# Mutating a helical minibinder against CheW

The target is the chemotaxis protein CheW.

Target sequence: MIETENAQRETLVFRLGAEEYGVDILKVQEIRGYDASSVTGIVTEPHYIKGVINLRGNIVPVIDLRGKFGLGDAEYGATTVTIILNVSGRTVGIVVDGVSDVVVFKRDQIRPAPELGAAIRAEYVDGLGLLDARMIILLGIERLLMSGDFELPAAMA

Starting binder: HLSPAERRRRREFRRFMVELQVGIFNARQEFAGDPELQAVFDRLEAYLRDPESYRELKRAMGVR

Predicted starting complex, target first:
């Protein structure tokens, strides 16, 4: 018998503003402290693309999720991290305000997502993870990053 | 083609590496005023980013 997806969701939890978000840990390649000096800026659209970094010889686009979600000014500081993701055969970095922890949600701890406003369509949210007093917005990160709404230039991908 | 056991080991390795990196990053913040501990964290991160060390950790956890 092959054990397919477990009933649990292993999740890397990070912060954007006052909210906590989660991504499937299997999409996460590594986490780095954000170093603005390592990012080669690009003057292309859209504005949420910060640029590219050289990750062990590979050019990886770096995206600011605060800019994409319209969450106001990004403040880069000691807690700022770049999460390197593997999605749809591509490597992409997302810049977030900080990382919290890794949590595992049981199926009964995940609720359907209500509408979360114009910044994030419900189709890009897998659900709400409830853990103690925390509500964590579980992102369908592959769908979000590969959608037409998040158009990555082909040269960067 | 990976067996179910091999897929589990790869998943466990990925989780271990991510949890370790989160832990180091959070410890850096907690002990920001301790330069000796920051140097230890620097060495740990360098070890984790080194391709040879990365492969050693994969092998130690049963990942090909």
């Amino acid at each position: 018998m092959i054990e397919t997806e477990n009933a649990q969701r292993e999740t890397l939890v990070f912060r954007l503003g006052a909210e906590e978000y989660g991504v499937d840990i299997l999409k996460v390649q590594e986490i780095r402290g954000y170093d603005a000096s390592s990012v080669t800026g690009i003057v292309t659209e859209p504005h949420y693309i910060k640029g590219v970094i050289n990750l062990r010889g590979n050019i990886v686009p770096v995206i600011d999720l605060r800019g994409k979600f319209g969450l106001g000014d990004a403040e880069y500081g000691a807690t700022t991290v770049t999460i390197i993701l593997n999605v749809s055969g591509r490597t992409v970095g997302i810049v977030v305000d900080g990382v919290s922890d890794v949590v595992v949600f049981k199926r009964d701890q995940i609720r359907p997502a209500p509408e979360l406003g114009a910044a994030i369509r419900a189709e890009y949210v897998d659900g709400l993870g409830l853990l103690d007093a925390r509500m964590i917005i579980l992102l369908g990160i592959e769908r979000l990053l590969m959608s037409g709404d998040f158009e990555l230039p082909a040269a960067m991908a | 083609h990976l067996s179910p056991a091999e897929r589990r080991r790869r998943r466990e390795f990925r989780r271990f590496m991510v949890e370790l990196q989160v832990g180091i990053f959070n410890a850096r913040q907690e002990f920001a005023g301790d330069p000796e501990l920051q140097a230890v964290f620097d060495r740990l991160e360098a070890y984790l980013r080194d391709p040879e060390s990365y492969r050693e950790l994969k092998r130690a956890m049963g990942v090909r």

Every structure and outcome here is a computed prediction, not a measurement.

## Trial 1: Glu19→Lys and Phe25→Gln

The starting binder is our first template. On its first helix, Glu19 rests against target Val102, and Phe25 covers target Gly33, Thr79 and Val81. With lysine and glutamine in their places, predicted affinity is much lower, so the template stays. The variant cannot be placed reliably, but a polar amide is probably a poor substitute for the ring on this patch.

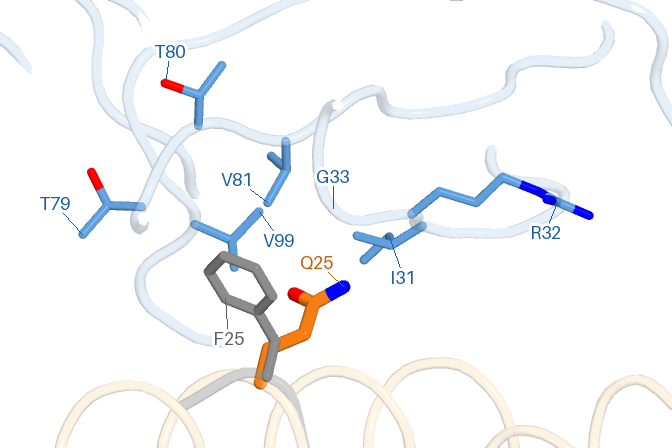
Phe25→Gln overlaid on the template's pose near target Gly33, Thr79 and Val81, with the old side chain gray, the new one orange and target residues blue. Each close-up shows one of several predicted models, with close polar atoms joined by dashes; only those that persist from model to model count as bonds in the text.

## Trial 2: Gln21→Glu, Asn26→Ala, Ser53→Ala and Lys58→Arg

Binder Gln21 lies against target Glu30 and hydrogen-bonds to the backbone of Ile31, while binder Asn26 bonds to the backbone of target Ser100. Ser53 and Lys58, on the binder's third helix, make no lasting contact. The set is predicted to be very damaging and is dropped. No trustworthy pose emerges, though the mutations may cost those backbone bonds while setting an acid beside Glu30.

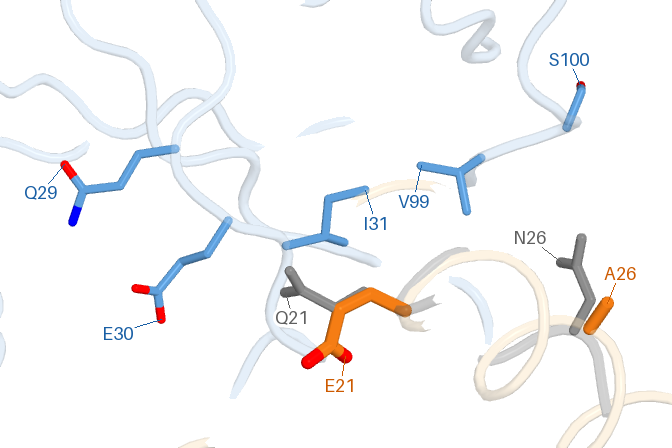
Gln21→Glu and Asn26→Ala overlaid on the template's pose, with target Glu30, Ile31 and Ser100.

## Trial 3: Arg7→Glu, Arg15→Glu, Phe25→Trp and Gln29→Asn

Binder Arg7 has no steady partner, whereas Arg15 forms a salt bridge with target Glu10 and touches Ile25. Binder Phe25 occupies the target's Val81 patch, and Gln29 hydrogen-bonds to the backbone of target Ala78. This variant comes out behind in the prediction and is not kept. Its placement is uncertain; repulsion from Glu10 or crowding by tryptophan could contribute.

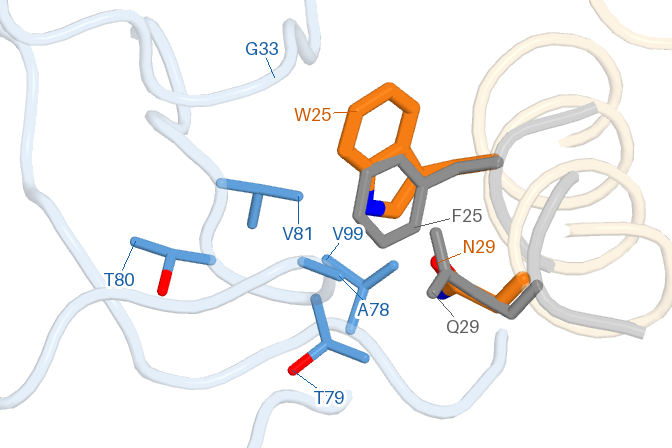
Phe25→Trp and Gln29→Asn beside target Gly33, Ala78, Thr79 and Val81.

## Trial 4: Arg15→Asp and Gln21→Lys

Here the binder changes both the arginine paired with target Glu10 and the glutamine bonded to target Ile31. The result is expected to be a far weaker binder, and the template stands. Without a dependable pose, I can only suggest that aspartate repels Glu10 and that lysine cannot reproduce the amide's hydrogen bonding.

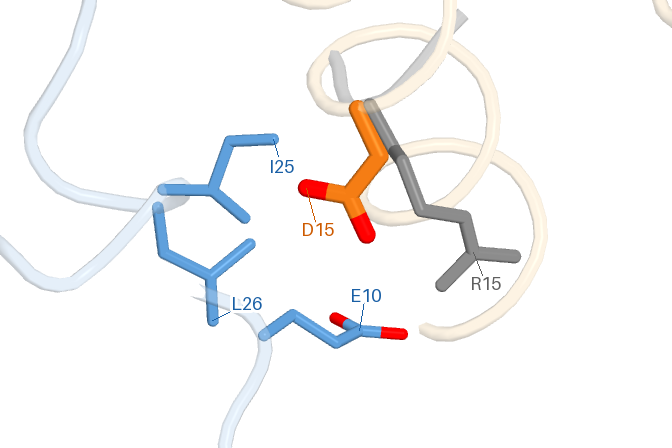
Arg15→Asp overlaid on the template's pose, with target Glu10, Ile25 and Leu26.

## Trial 5: Glu19→Arg

Only binder Glu19, the neighbour of target Val102, changes. The modelled interface improves, and this becomes the template. Arg19 keeps the Val102 contact and adds a salt bridge to target Glu10. Elsewhere, binder Val22 meets target Asp101, and binder Pro51 and the Leu48 backbone engage target Arg56, although the bond to target Ala78 is lost. The gain may owe as much to removing an acid near Glu10 as to the new bridge.

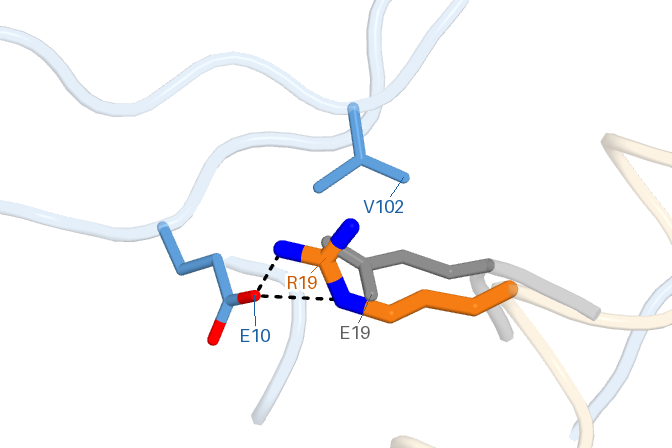
Glu19→Arg with target Glu10 and Val102.

## Trial 6: Phe25→Met, Asn26→His, Arg49→Met and Met61→Phe

Binder Phe25 now contacts target Ile31, Arg32, Gly33, Val81 and Val99, and Asn26 still bonds to target Ser100. Arg49, on the binder's second helix, bonds to the Gly33 backbone but sits close to the target's positive Arg32. Binder Met61 has no regular contact.

Predicted affinity is higher, and all four mutations are carried forward. Met25 nestles against Ile31, Val81 and Val99, and His26 keeps the Ser100 bond while reaching target Asp101. Met49 touches target Arg32 and Leu55, and Phe61 stays unengaged. Relief of charge repulsion is plausible, though no mutation can be credited separately.

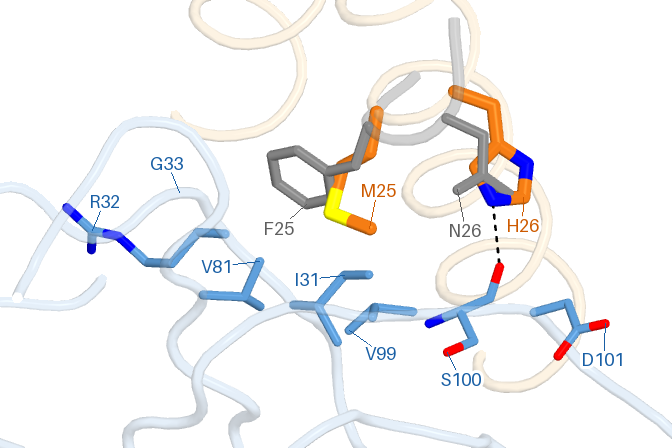
Phe25→Met and Asn26→His among target Ile31, Val81, Val99, Ser100 and Asp101.

## Trial 7: Arg15→Ile and Leu48→Lys

Binder Arg15 pairs with target Glu10, and the backbone of binder Leu48 bonds to target Arg56. Mutating both makes the modelled interface deteriorate sharply, so neither change is kept. Ile15 touches target Glu10 and Ile25 without a salt bridge, and Lys48 loses the Arg56 bond. A new positive charge near that arginine may be the greater problem, but the trial does not separate them.

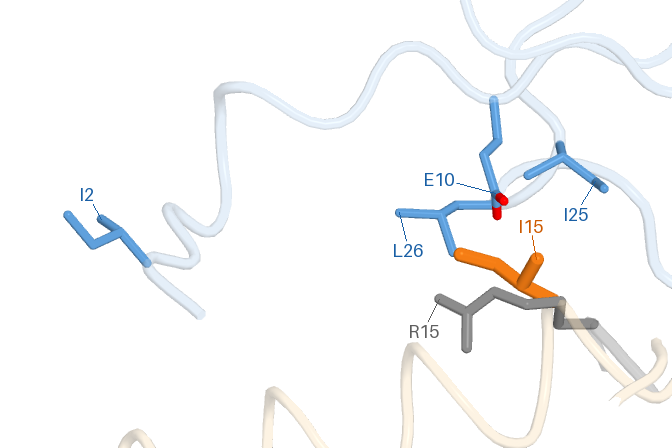
Arg15→Ile with target Glu10, Ile25 and Leu26.

## Trial 8: Arg8→Leu and Arg15→Val

Binder Arg8, which has no stable contact, becomes leucine, and Arg15, the partner of target Glu10, becomes valine. The pair is predicted to be tolerated, with essentially no change, and the template is retained. Val15 touches target Glu10 and Ile25. The binder shifts, and its Arg11 takes up a bridge to Glu10 as its Arg19 lets go. That handover may explain why Arg15 is dispensable here.

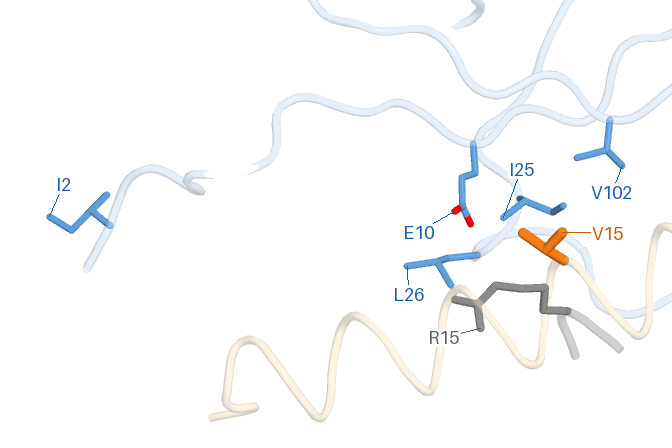
Arg15→Val with target Glu10, Ile25 and Val102.

## Trial 9: Arg8→His and Val18→His

Histidine replaces both the binder's unengaged Arg8 and its Val18, which sits against target Ile25 and Val28. The variant falls far behind in the prediction and is discarded. No convincing pose is found. The likeliest cause is a larger, polar ring forced into a snug hydrophobic site.

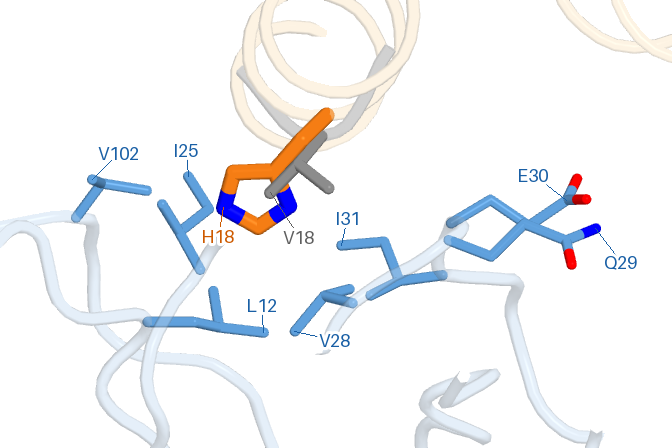
Val18→His overlaid on the template's pose, among target Leu12, Ile25, Val28 and Val102.

## Trial 10: Arg15→Trp and Tyr54→Phe

In the template, Arg15 bridges to target Glu10, and Tyr54 leans on target Arg56. With both mutated, predicted affinity is lower, and the template holds. Trp15 spreads over target Glu10, Ile25 and Val102, and Phe54 still meets Arg56. Binder Arg11 gains a bridge to Glu10, Arg19 loses its own, and His26 leaves target Asp101. The bulky indole may disturb its neighbours, though the contacts give no clear explanation.

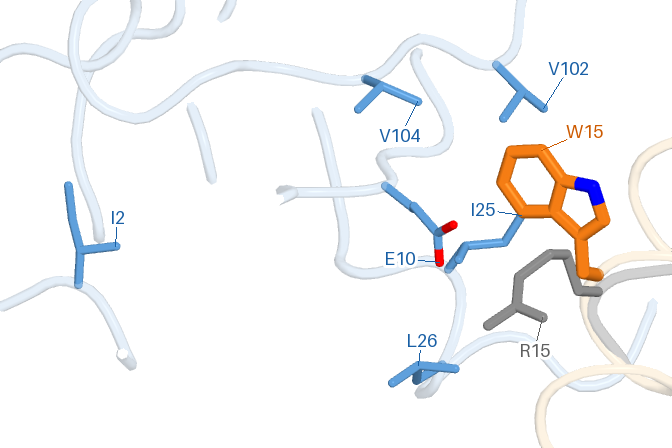
Arg15→Trp with target Glu10, Ile25, Val102 and Val104.

## Trial 11: Arg15→Ala and Arg19→Ala

Both of these binder arginines form salt bridges with target Glu10, and Arg19 also touches target Val102. Trimming them to alanine is predicted to be advantageous, giving a new template. Ala15 remains against Glu10 and Ala19 against Val102. The pose shifts so that binder Arg11 bridges to Glu10 and binder Arg14 meets target Ile25, while some contacts go, including Arg14's bond to target Asn86. Small, helix-favoring side chains probably let the helix settle better, with Arg11 supplying the charge.

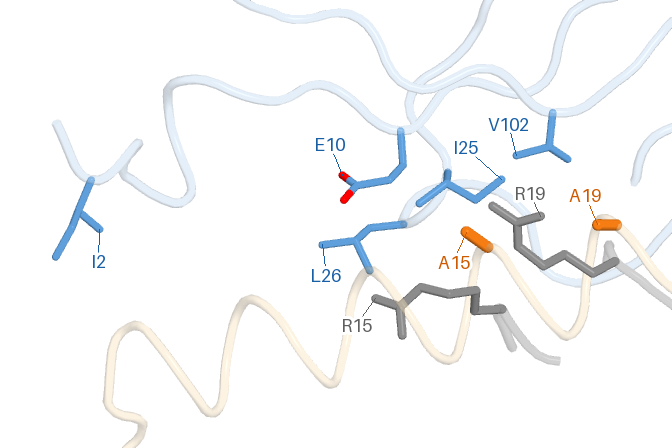
Arg15→Ala and Arg19→Ala with target Glu10, Ile25 and Val102.

## Trial 12: Arg7→Tyr, Arg8→Phe, Gln21→Asn and Glu45→Met

Binder Arg7 and Arg8 graze the target's acidic N-terminal stretch, and binder Glu45 just brushes target Ile31. Gln21 still lies on target Glu30 and bonds to the Ile31 backbone. The mutant is expected to be a much weaker binder and is set aside. Its pose is unresolved. Asparagine may be too short for that bond, although the other mutations could share the blame.

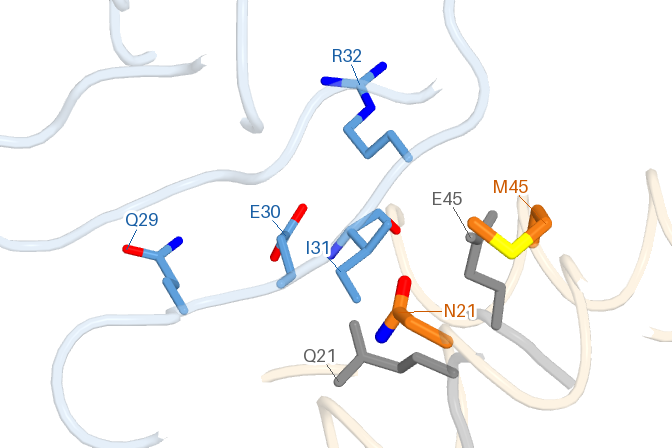
Gln21→Asn and Glu45→Met with target Glu30, Ile31 and Arg32.

## Trial 13: Arg8→Gln, Val18→Phe, Ala19→Val and His26→Ser

Binder Val18 is now surrounded by target Leu12, Ile25, Val28 and Val102, and binder Ala19 also touches Val102. His26 bonds to the backbone of target Val99, while Arg8 skims target Glu3 and Glu5. Predicted affinity drops steeply, leaving the template unchanged. There is no reliable pose to inspect, but extra bulk at positions 18 and 19 could well hold the helix off the surface.

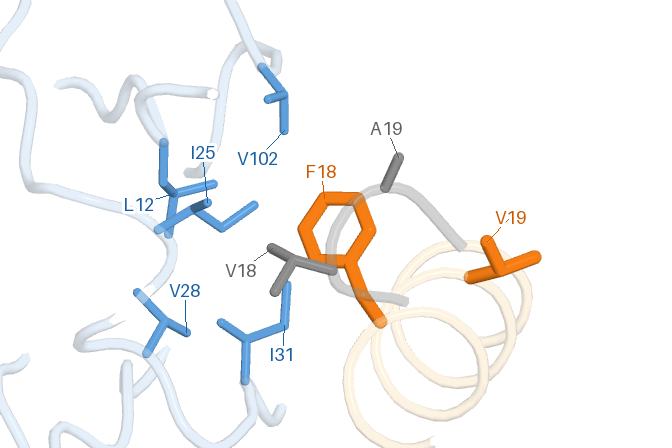
Val18→Phe and Ala19→Val among target Leu12, Ile25, Val28 and Val102.

## Trial 14: Ala27→Gly

Ala27 belongs to the binder's first helix and makes no persistent contact with CheW. Removing its methyl group is predicted to be highly damaging, so alanine stays. Glycine makes no steady contact either, and the interface offers no explanation. Its flexibility probably destabilizes the helix that carries most of the binding residues.

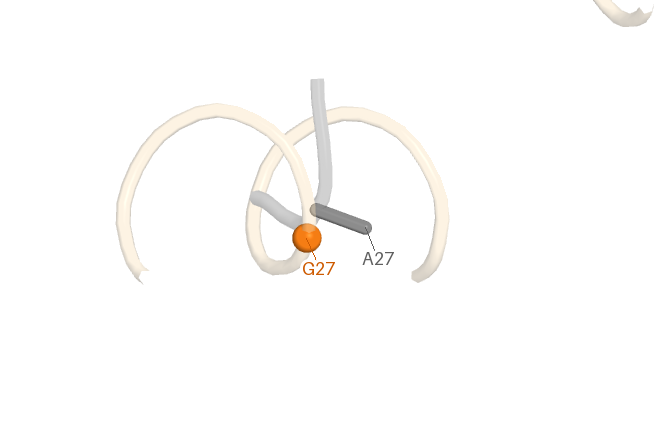
Ala27→Gly, with no target residue near enough to draw.

## Trial 15: Arg7→Trp and Arg11→Glu

Binder Arg7 only grazes target Glu5. Binder Arg11 lies against target Glu5, Glu10 and Leu26 and forms salt bridges with Glu10 and Asp24. The modelled interface deteriorates badly, and the mutations are dropped. In the shifted pose, Trp7 has no partner and Glu11 scarcely reaches Leu26. Reversing the charge beside the target's acids is the likely cause.

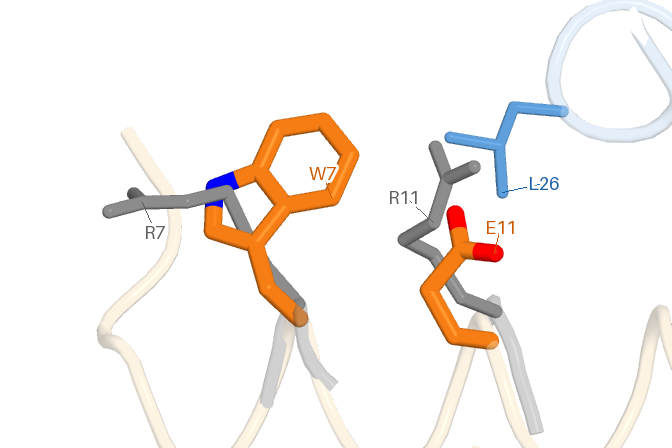
Arg11→Glu and Arg7→Trp with target Leu26, the template overlaid on the new pose.

## Trial 16: Arg7→His and Arg10→Tyr

Binder Arg7 and Arg10 make only glancing contact, with target Glu5 and Leu26 respectively. This variant comes out ahead in the prediction and is kept. His7 has no steady partner, but Tyr10 rests on Leu26, and binder Arg14 moves a hydrogen bond from the backbone of Leu26 to that of target Gln29. An aromatic ring plausibly covers the leucine better, though the two mutations are not tested apart.

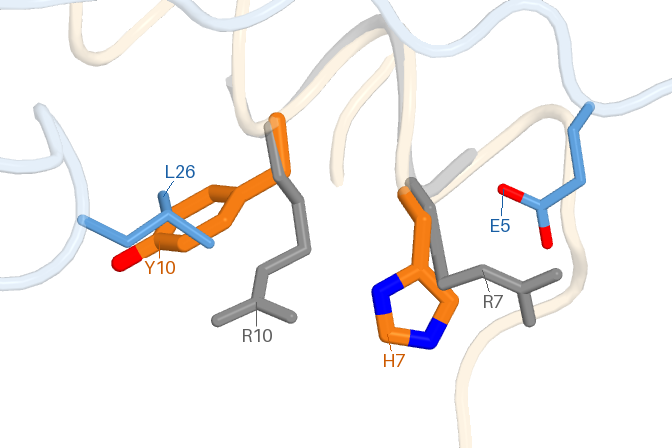
Arg10→Tyr and Arg7→His with target Glu5 and Leu26.

## The final design and what CheW wants

The best design is that of trial 16, with far higher predicted affinity than the start. It carries Arg7→His, Arg10→Tyr, Arg15→Ala, Glu19→Ala, Phe25→Met, Asn26→His, Arg49→Met and Met61→Phe.

Final binder: HLSPAEHRRYREFRAFMVALQVGIMHARQEFAGDPELQAVFDRLEAYLMDPESYRELKRAFGVR

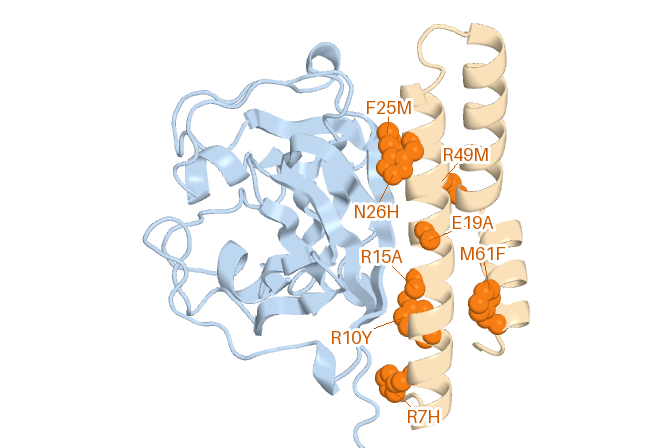
The final complex, with the target pale blue, the binder pale orange and side chains that differ from the start as orange spheres.

The predictions favor an interface carried by the binder's first helix, with a compact hydrophobic centre. Val18 fits among target Leu12, Ile25, Val28 and Val102, Val22 meets target Val99, and Met25 lies over target Ile31 to Gly33 and Val81. Alanines at binder positions 15 and 19 suit the flank, and Tyr10 covers target Leu26.

Around that centre, they favor a positive side chain at position 11 for target Glu10 and Asp24, plus hydrogen bonds to the target's backbone. These run from Arg14 to target Val28 and Gln29, from Gln21 to target Ile31, and from His26 to target Val99. A neutral residue at binder position 49 also appears suitable.

The clearest thing to avoid is glycine at binder position 27. On the less direct evidence of combined mutations, the predictions also disfavor acids facing target Glu10 and, in the binder, bulk at 18, replacement of Gln21, a polar residue at 25 and lysine at 48.